# Side-chain substitutions in a minibinder against an Exiguobacterium NERD domain protein

The target was a NERD domain-containing protein from Exiguobacterium, possibly represented here by a single domain. Its site comprised the helix bearing Lys173, Gln174 and Phe177, the nearby Gln121 and Met46, and the flanking N-terminal region. All structures and binding effects were computed, not measured.

Target sequence: MLQVMTASVPEPPRRRFFGNKQVNTTTYETDALCNEIRHVCRFDWMLFERIRLSDTITIPFALIGPKGLFLLLQNDAAIEWMTEESCHVMDPVHGKRLFTPHPIDQSKRIVQAVRKALKEQGVTIPIHAMTLFPKAPQMRTERIKFPTGHTFKDVRAFIVSKKSSPVQEQERKQVAFYLAQHQE

Starting minibinder: QRHLQAELADLFFRLLDPFERGRPDPEFYENEVDEAAARVAAAAGLPPREQRAAGRRFRKALLRTLRRRYQ

Predicted starting complex, target first:
């Protein structure tokens, strides 16, 4: 069963007209992700949200399961095209503009930071990362090796494409505890 | 630090197990969390200041997870 490991928030104040509502601690985005992946993440999977690495870096979603650690990254720019060397958007005022910093360079730095943190704890497991561009459905890429996508269907396909690995339950628990410590 | 995090992870999931079986006792968990985190940090040789910091992070993570699961 896929487990969601997010913190609860207090129930909002009731409106005068409405009776008691069940507290919903899961965001719309989390529910949408879970709906897409629960049938491919059936046993020994845990989902974490908003993993804070620094003042400027928060990972939207992380999954830990039999295939290793999945980091689901996001960039909200309406990117038009991207190569390993450059990334461009269309600016209504200035036309084609360079988008900096390069989203894939940022994604690679995040992955290396997580890998280093886990290695310092004696954990070496596969780390699979994908960057989603939900506001760039027409984005073109050229010679990009880093996994990219646009929707949670792409995340499902990404998870399916990975082989199971001999990741022990104790190693998964250590990774899960690391994520829980950094979850906002 | 490797050894410390592994023992805290084991403790974390052992404390979650009773809640999954529907037997939560808040008074029990408050006392056990404080004692267990202190024992693990002391066994790792941390100075008292760092022991308290590790305990606070552990307690925060555990309480956040419990509130998510058992509101």
């Amino acid at each position: 069963m896929l487990q969601v490991m997010t913190a609860s928030v207090p129930e909002p104040p009731r409106r005068r007209f409405f009776g008691n509502k069940q507290v919903n601690t899961t965001t719309y985005e989390t529910d949408a992700l879970c709906n897409e992946i629960r049938h491919v993440c059936r046993f020994d999977w845990m989902l974490f949200e908003r993993i804070r690495l620094s003042d400027t870096i928060t990972i939207p979603f992380a999954l830990i399961g039999p295939k290793g650690l999945f980091l689901l990254l996001q960039n909200d720019a309406a990117i038009e095209w991207m190569t390993e060397e450059s990334c461009h958007v269309m600016d209504p005022v200035h036309g084609k503009r360079l988008f900096t910093p390069h989203p894939i360079d940022q994604s690679k730095r995040i992955v290396q930071a997580v890998r280093k943190a886990l290695k310092e704890q004696g954990v070496t497991i596969p780390i699979h990362a994908m960057t989603l561009f939900p506001k760039a459905p027409q984005m073109r890429t050229e010679r990009i090796k880093f996994p990219t996508g646009h929707t949670f269907k792409d995340v499902r396909a990404f998870i399916v494409s990975k082989k199971s690995s001999p990741v022990q339950e104790q190693e998964r628990k250590q990774v899960a505890f690391y994520l829980a410590q950094h979850q906002e | 630090q490797r050894h410390l995090q592994a023992e805290l992870a084991d403790l974390f999931f052992r404390l979650l197990d009773p809640f999954e079986r529907g037997r939560p006792d808040p008074e029990f968990y408050e006392n056990e969390v404080d004692e267990a985190a202190a024992r693990v940090a002391a066994a790792a040789g941390l100075p008292p200041r760092e022991q308290r910091a590790a305990g606070r992070r552990f307690r925060k993570a555990l309480l956040r997870t419990l509130r998510r699961r058992y509101q």

The starting binder had 71 residues and met the target through helices 1 and 3. Each mutant was compared with its parent, the best design up to that point.

## 1. N31A + V33I + R64E

This mutant scored far below the starting design and gave no reliable complex. Binder positions 31 and 33, in helix 2, had lacked stable target contacts. Arg64, in helix 3, had hydrogen-bonded to the target's Gln183 backbone and rested against Glu184. A glutamate there may have been repelled, although R64E was not tested alone.

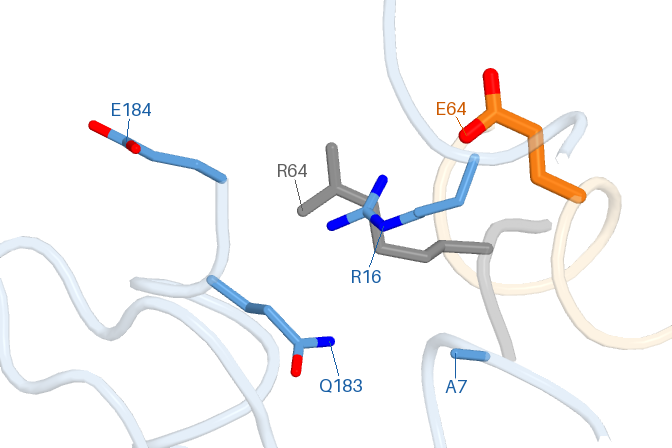
R64E near target Gln183 and Glu184, with the old side chain gray, the new one orange and target residues blue. These views use one predicted model apiece and draw its polar contacts as dashes; some don't hold up in repeat predictions, and the text doesn't count them.

## 2. P18R + P24E + P26E

Predicted binding was improved, and this mutant became the parent. The three positions, in helix 1, the following loop and helix 2, made no persistent target contact before or after. The binder shifted, however: its Phe19 gained packing and a backbone hydrogen bond with target Lys21, and its Ala61 met Gln181, which lost its bond to binder Gln5. Removing prolines may have let the backbone adjust.

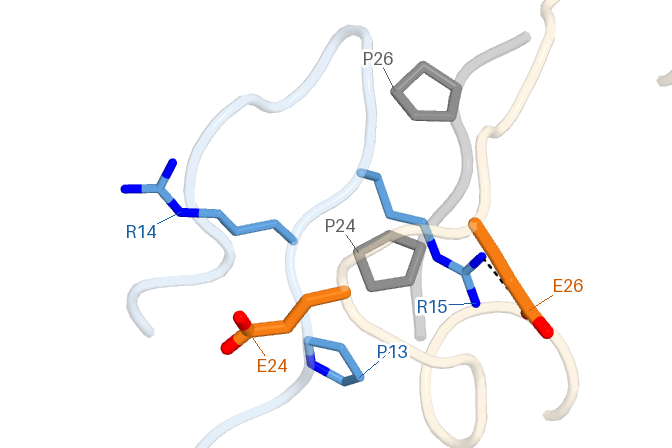
P24E and P26E near target Pro13, Arg14 and Arg15, with the old binder overlaid on the new pose.

## 3. F12L + E20A + Y70M

The predicted effect was strongly negative, and the binding mode became uncertain. In the parent, Phe12 of helix 1 had packed against target Phe177 and Ala180, Tyr70 of helix 3 against Lys21 and Val23, and Glu20 had only grazed Lys21. Losing two aromatic rings together plausibly removed important packing.

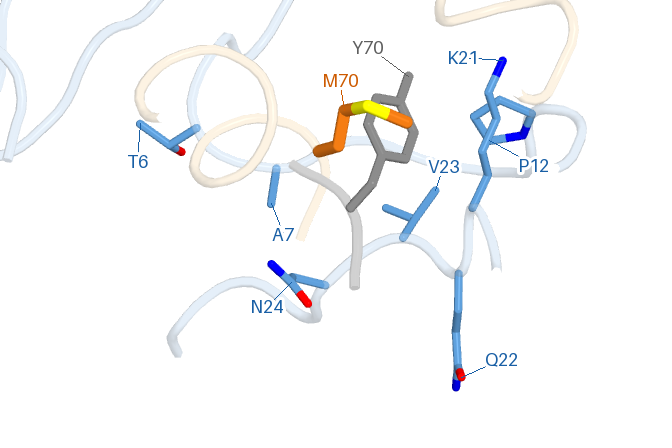
Y70M near target Lys21 and Val23, with the mutant overlaid on the parent's pose.

## 4. R69Y

R69Y was inferior by the score. Arg69, in helix 3, had packed on target Met5 and shared a backbone hydrogen bond with Asn24. Tyrosine kept Met5 and reached Val9, but lost that bond. The binder also moved, separating its Phe19 from target Lys21 and its Leu66 from Phe18. The rigid ring may have fitted less well than a flexible arginine.

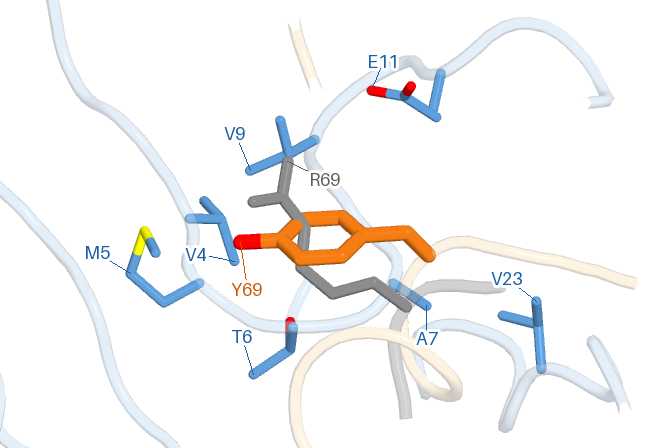
R69Y beside target Met5 and Val9.

## 5. F13Y + E24I + Q71M

Predicted binding was greatly reduced, with no dependable placement of the binder. Its Phe13 had lain against target Met46, Lys173 and Ala176, a largely nonpolar environment where an added hydroxyl could be costly. The terminal Gln71 had bonded to target Gln22 through its backbone, while Glu24 had no stable partner. The individual effects were unresolved.

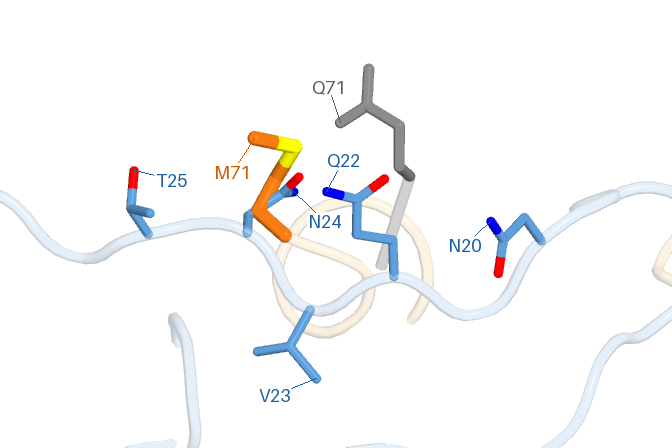
Q71M near target Gln22 and Asn24, with the mutant overlaid on the parent's pose.

## 6. L8Y + A9Y + F58M

This combination was predicted to be highly deleterious and yielded no credible complex. Leu8 and Ala9 of helix 1 and Phe58 of helix 3 had all contacted target Phe177, with Ala9 also against Gln174. Crowding at position 9 or loss of the Phe58 ring could have disrupted this cluster.

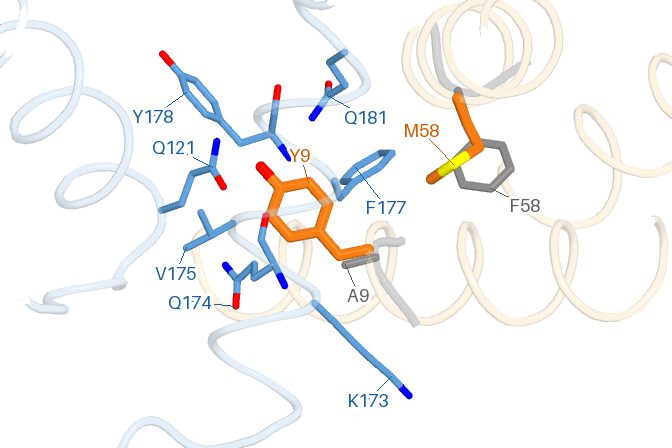
A9Y and F58M around target Gln174 and Phe177, with the mutant overlaid on the parent's pose.

## 7. R2N + L8A + E26W

The mutant scored below the parent. In helix 1, Asn2 retained arginine's packing on target Gln121 and hydrogen-bonded to the Gly122 backbone, while Ala8 still touched Phe177. Position 26 remained unengaged. In a shifted pose, binder Gln5 bonded to Gln121 and Ala61 met Ala180, but Phe19 left target Lys21 and Leu63 left Phe18. These mixed changes identified no single cause.

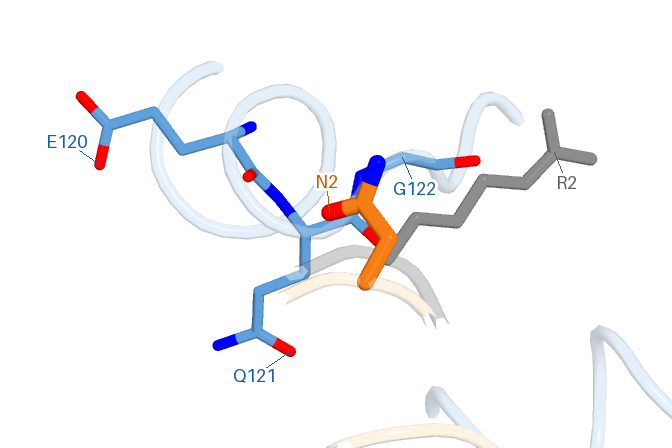
R2N beside target Glu120, Gln121 and Gly122.

## 8. L63I + L66F + R69E

These helix 3 substitutions were markedly inferior by the score, and the complex could not be modelled with confidence. Both leucines had packed on target Phe18, and Arg69 had contacted Met5 and Asn24. Altered hydrophobic shapes, the charge reversal or both may have been responsible.

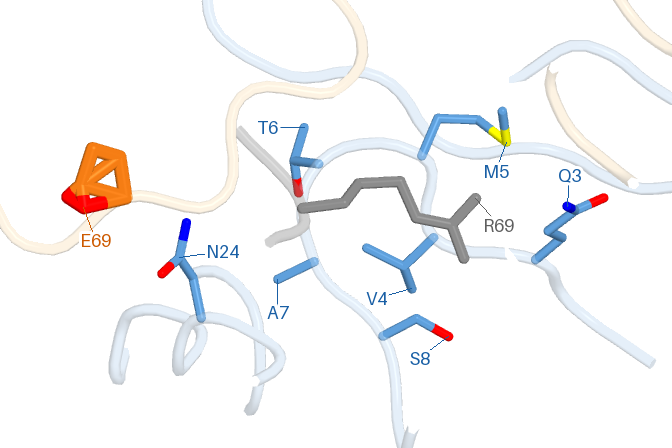
R69E near target Met5 and Asn24, with the mutant overlaid on the parent's pose.

## 9. Q71R

The predicted effect of Q71R was negative. The binder's last residue lost its backbone hydrogen bond to target Gln22 and found no replacement. The pose shifted, and binder Phe19 and Leu63 lost target Lys21 and Phe18, respectively. Added positive charge may have suited this basic target loop poorly.

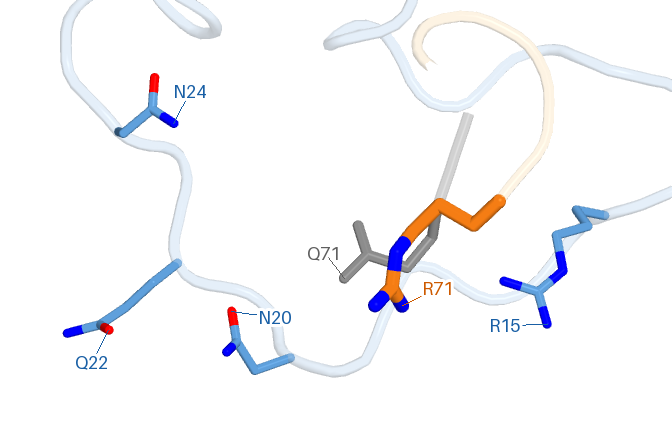
Q71R near target Arg15, Asn20 and Gln22.

## 10. Q5L + E30M + L66I

Predicted binding was reduced. Leu5 extended glutamine's packing on target Gln121 to Gln174 and Phe177. In helix 2, the previously unengaged position 30 reached target Phe18, and Glu26 met Phe17. Binder position 66, however, lost Phe18. The added packing did not yield a net benefit, possibly because β-branched isoleucine fitted helix 3 poorly.

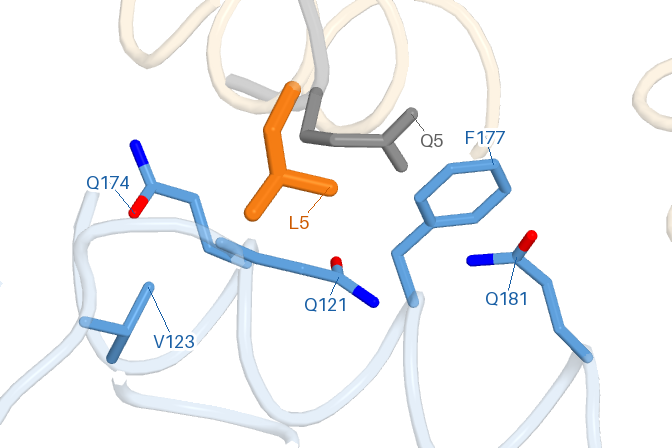
Q5L beside target Gln121, Gln174 and Phe177.

## 11. F19I

F19I was predicted to be deleterious. Phe19, in helix 1, had packed on target Phe18 and Lys21 and bonded to the latter through its backbone, whereas isoleucine held no lasting contact. Binder Tyr70 replaced Leu63 against Phe18. The result suggested that this loop favored a broad aromatic face over a shorter, branched side chain.

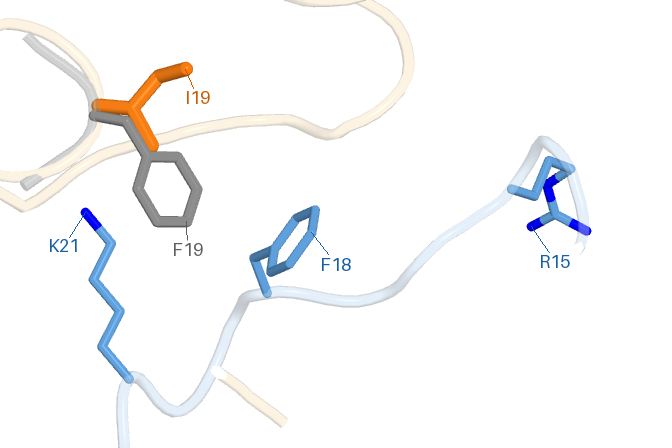
F19I near target Arg15, Phe18 and Lys21.

## 12. E24A + F28W + Q71A

This mutant was inferior to the parent by the score. Trp28, in helix 2, lost phenylalanine's packing on target Phe17. Ala71 lost the bond to Gln22 and only brushed Phe18, Lys21 and Val23, while position 24 stayed unengaged. Binder Phe19 and Leu63 again shifted away from Lys21 and Phe18. A poorer fit to the loop was a possible cause.

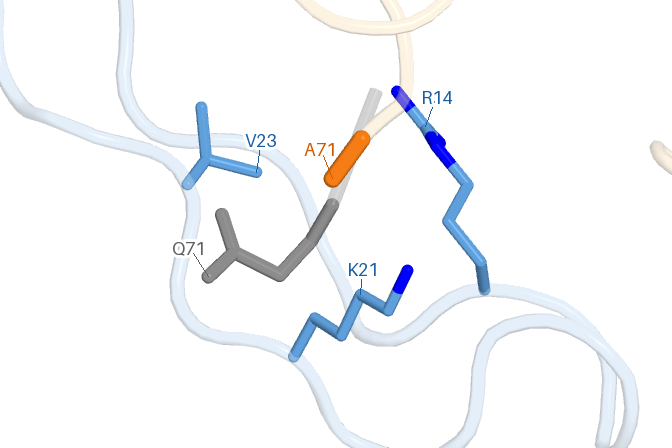
Q71A near target Arg14, Lys21 and Val23, with the old binder overlaid on the new pose.

## 13. D25S + E32N + R59K

The mutant scored above the parent and replaced it. None of these positions, in the binder's loop, helix 2 and helix 3, contacted the target consistently in either design, so contacts did not explain the gain. The shifted pose even lost the Phe19–Lys21 and Leu63–Phe18 binder–target pairs, suggesting that their loss alone did not account for earlier declines.

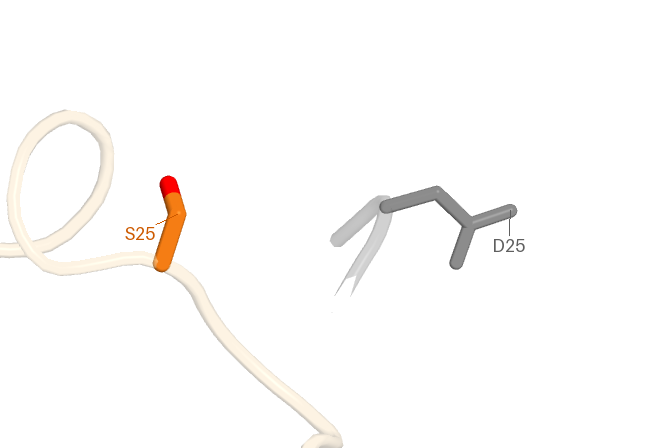
D25S with the old binder overlaid on the new pose and no target residue close enough to draw.

## 14. L8Y

L8Y was predicted to be roughly neutral, and the parent was retained. Tyrosine packed on target Phe177 as leucine had. Binder Gln5 gained a hydrogen bond to Gln181, while Arg69 lost Met5. This tolerance pointed toward A9Y or F58M as the problem in mutant 6, although the parent differed.

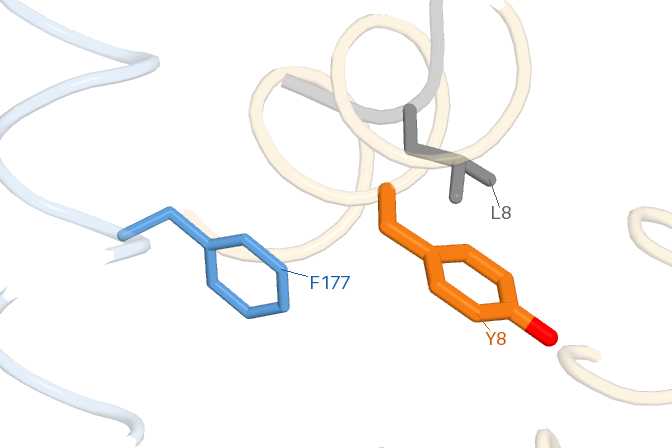
L8Y against target Phe177.

## 15. D10Y

Predicted binding was sharply reduced. Neither aspartate nor tyrosine at this helix 1 position made stable target contacts, and the only change elsewhere was a new hydrogen bond from binder Arg64 to the target's Ala180 backbone. The contacts left the decline unexplained.

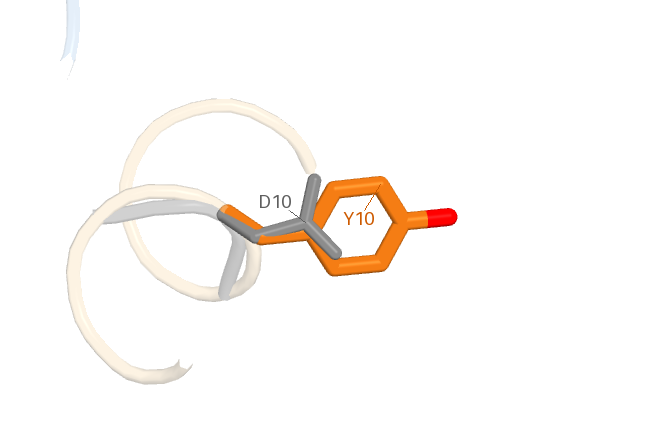
D10Y, with no target residue close enough to draw.

## 16. R23E

R23E was far superior by the score and was carried forward. In the binder's loop, Arg23 had been unengaged, and Glu23 only lightly touched target Arg15. Binder Phe19, however, gained packing on Arg15 and Phe17 and a backbone hydrogen bond to Arg15. The charge reversal probably eased the approach of the target's Arg14–Arg16 stretch.

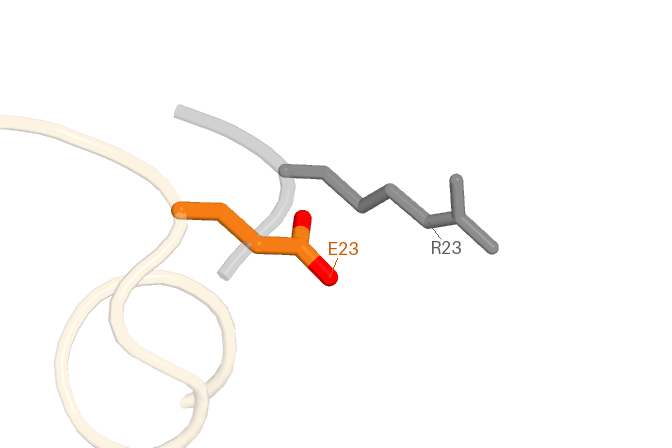
R23E, with no target residue close enough to draw.

## Final design and target preferences

The best design carried P18R + R23E + P24E + D25S + P26E + E32N + R59K. It scored far above the starting design, with a confidently predicted interface.

Final sequence: QRHLQAELADLFFRLLDRFERGEESEEFYENNVDEAAARVAAAAGLPPREQRAAGRRFKKALLRTLRRRYQ

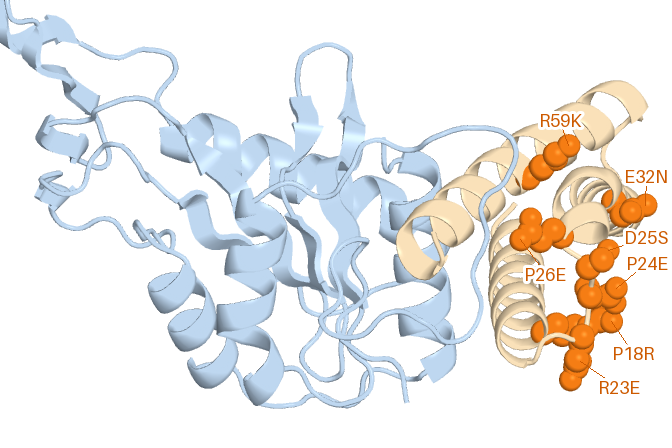
The final complex, with the target pale blue, the binder pale orange and substituted side chains as orange spheres.

The predictions favored a hydrophobic cluster around target Phe177, formed by binder Leu8, Ala9, Phe12 and Phe58, with Phe13 against Met46, Lys173 and Ala176. Position 8 accepted leucine or tyrosine. Small Ala9 and the three phenylalanines appeared worth keeping, although they were only changed in combinations.

At the target's basic, aromatic loop, the predictions favored an aromatic ring at binder position 19 and glutamate at 23. Binder Phe19, Leu63, Leu66 and Tyr70 gathered around target Phe17, and Glu30 hydrogen-bonded to Asn20. In helix 3, arginines suited the target's acidic groups: Arg64 lay against Glu184, and Arg68 formed a salt bridge with Glu49.

The predictions disfavored arginine at binder positions 23 and 71, isoleucine at 19, and tyrosine at 10 and 69. Every retained substitution arose at a position without a stable target contact, so they favored preserving the existing interface while tuning the charge and backbone around it.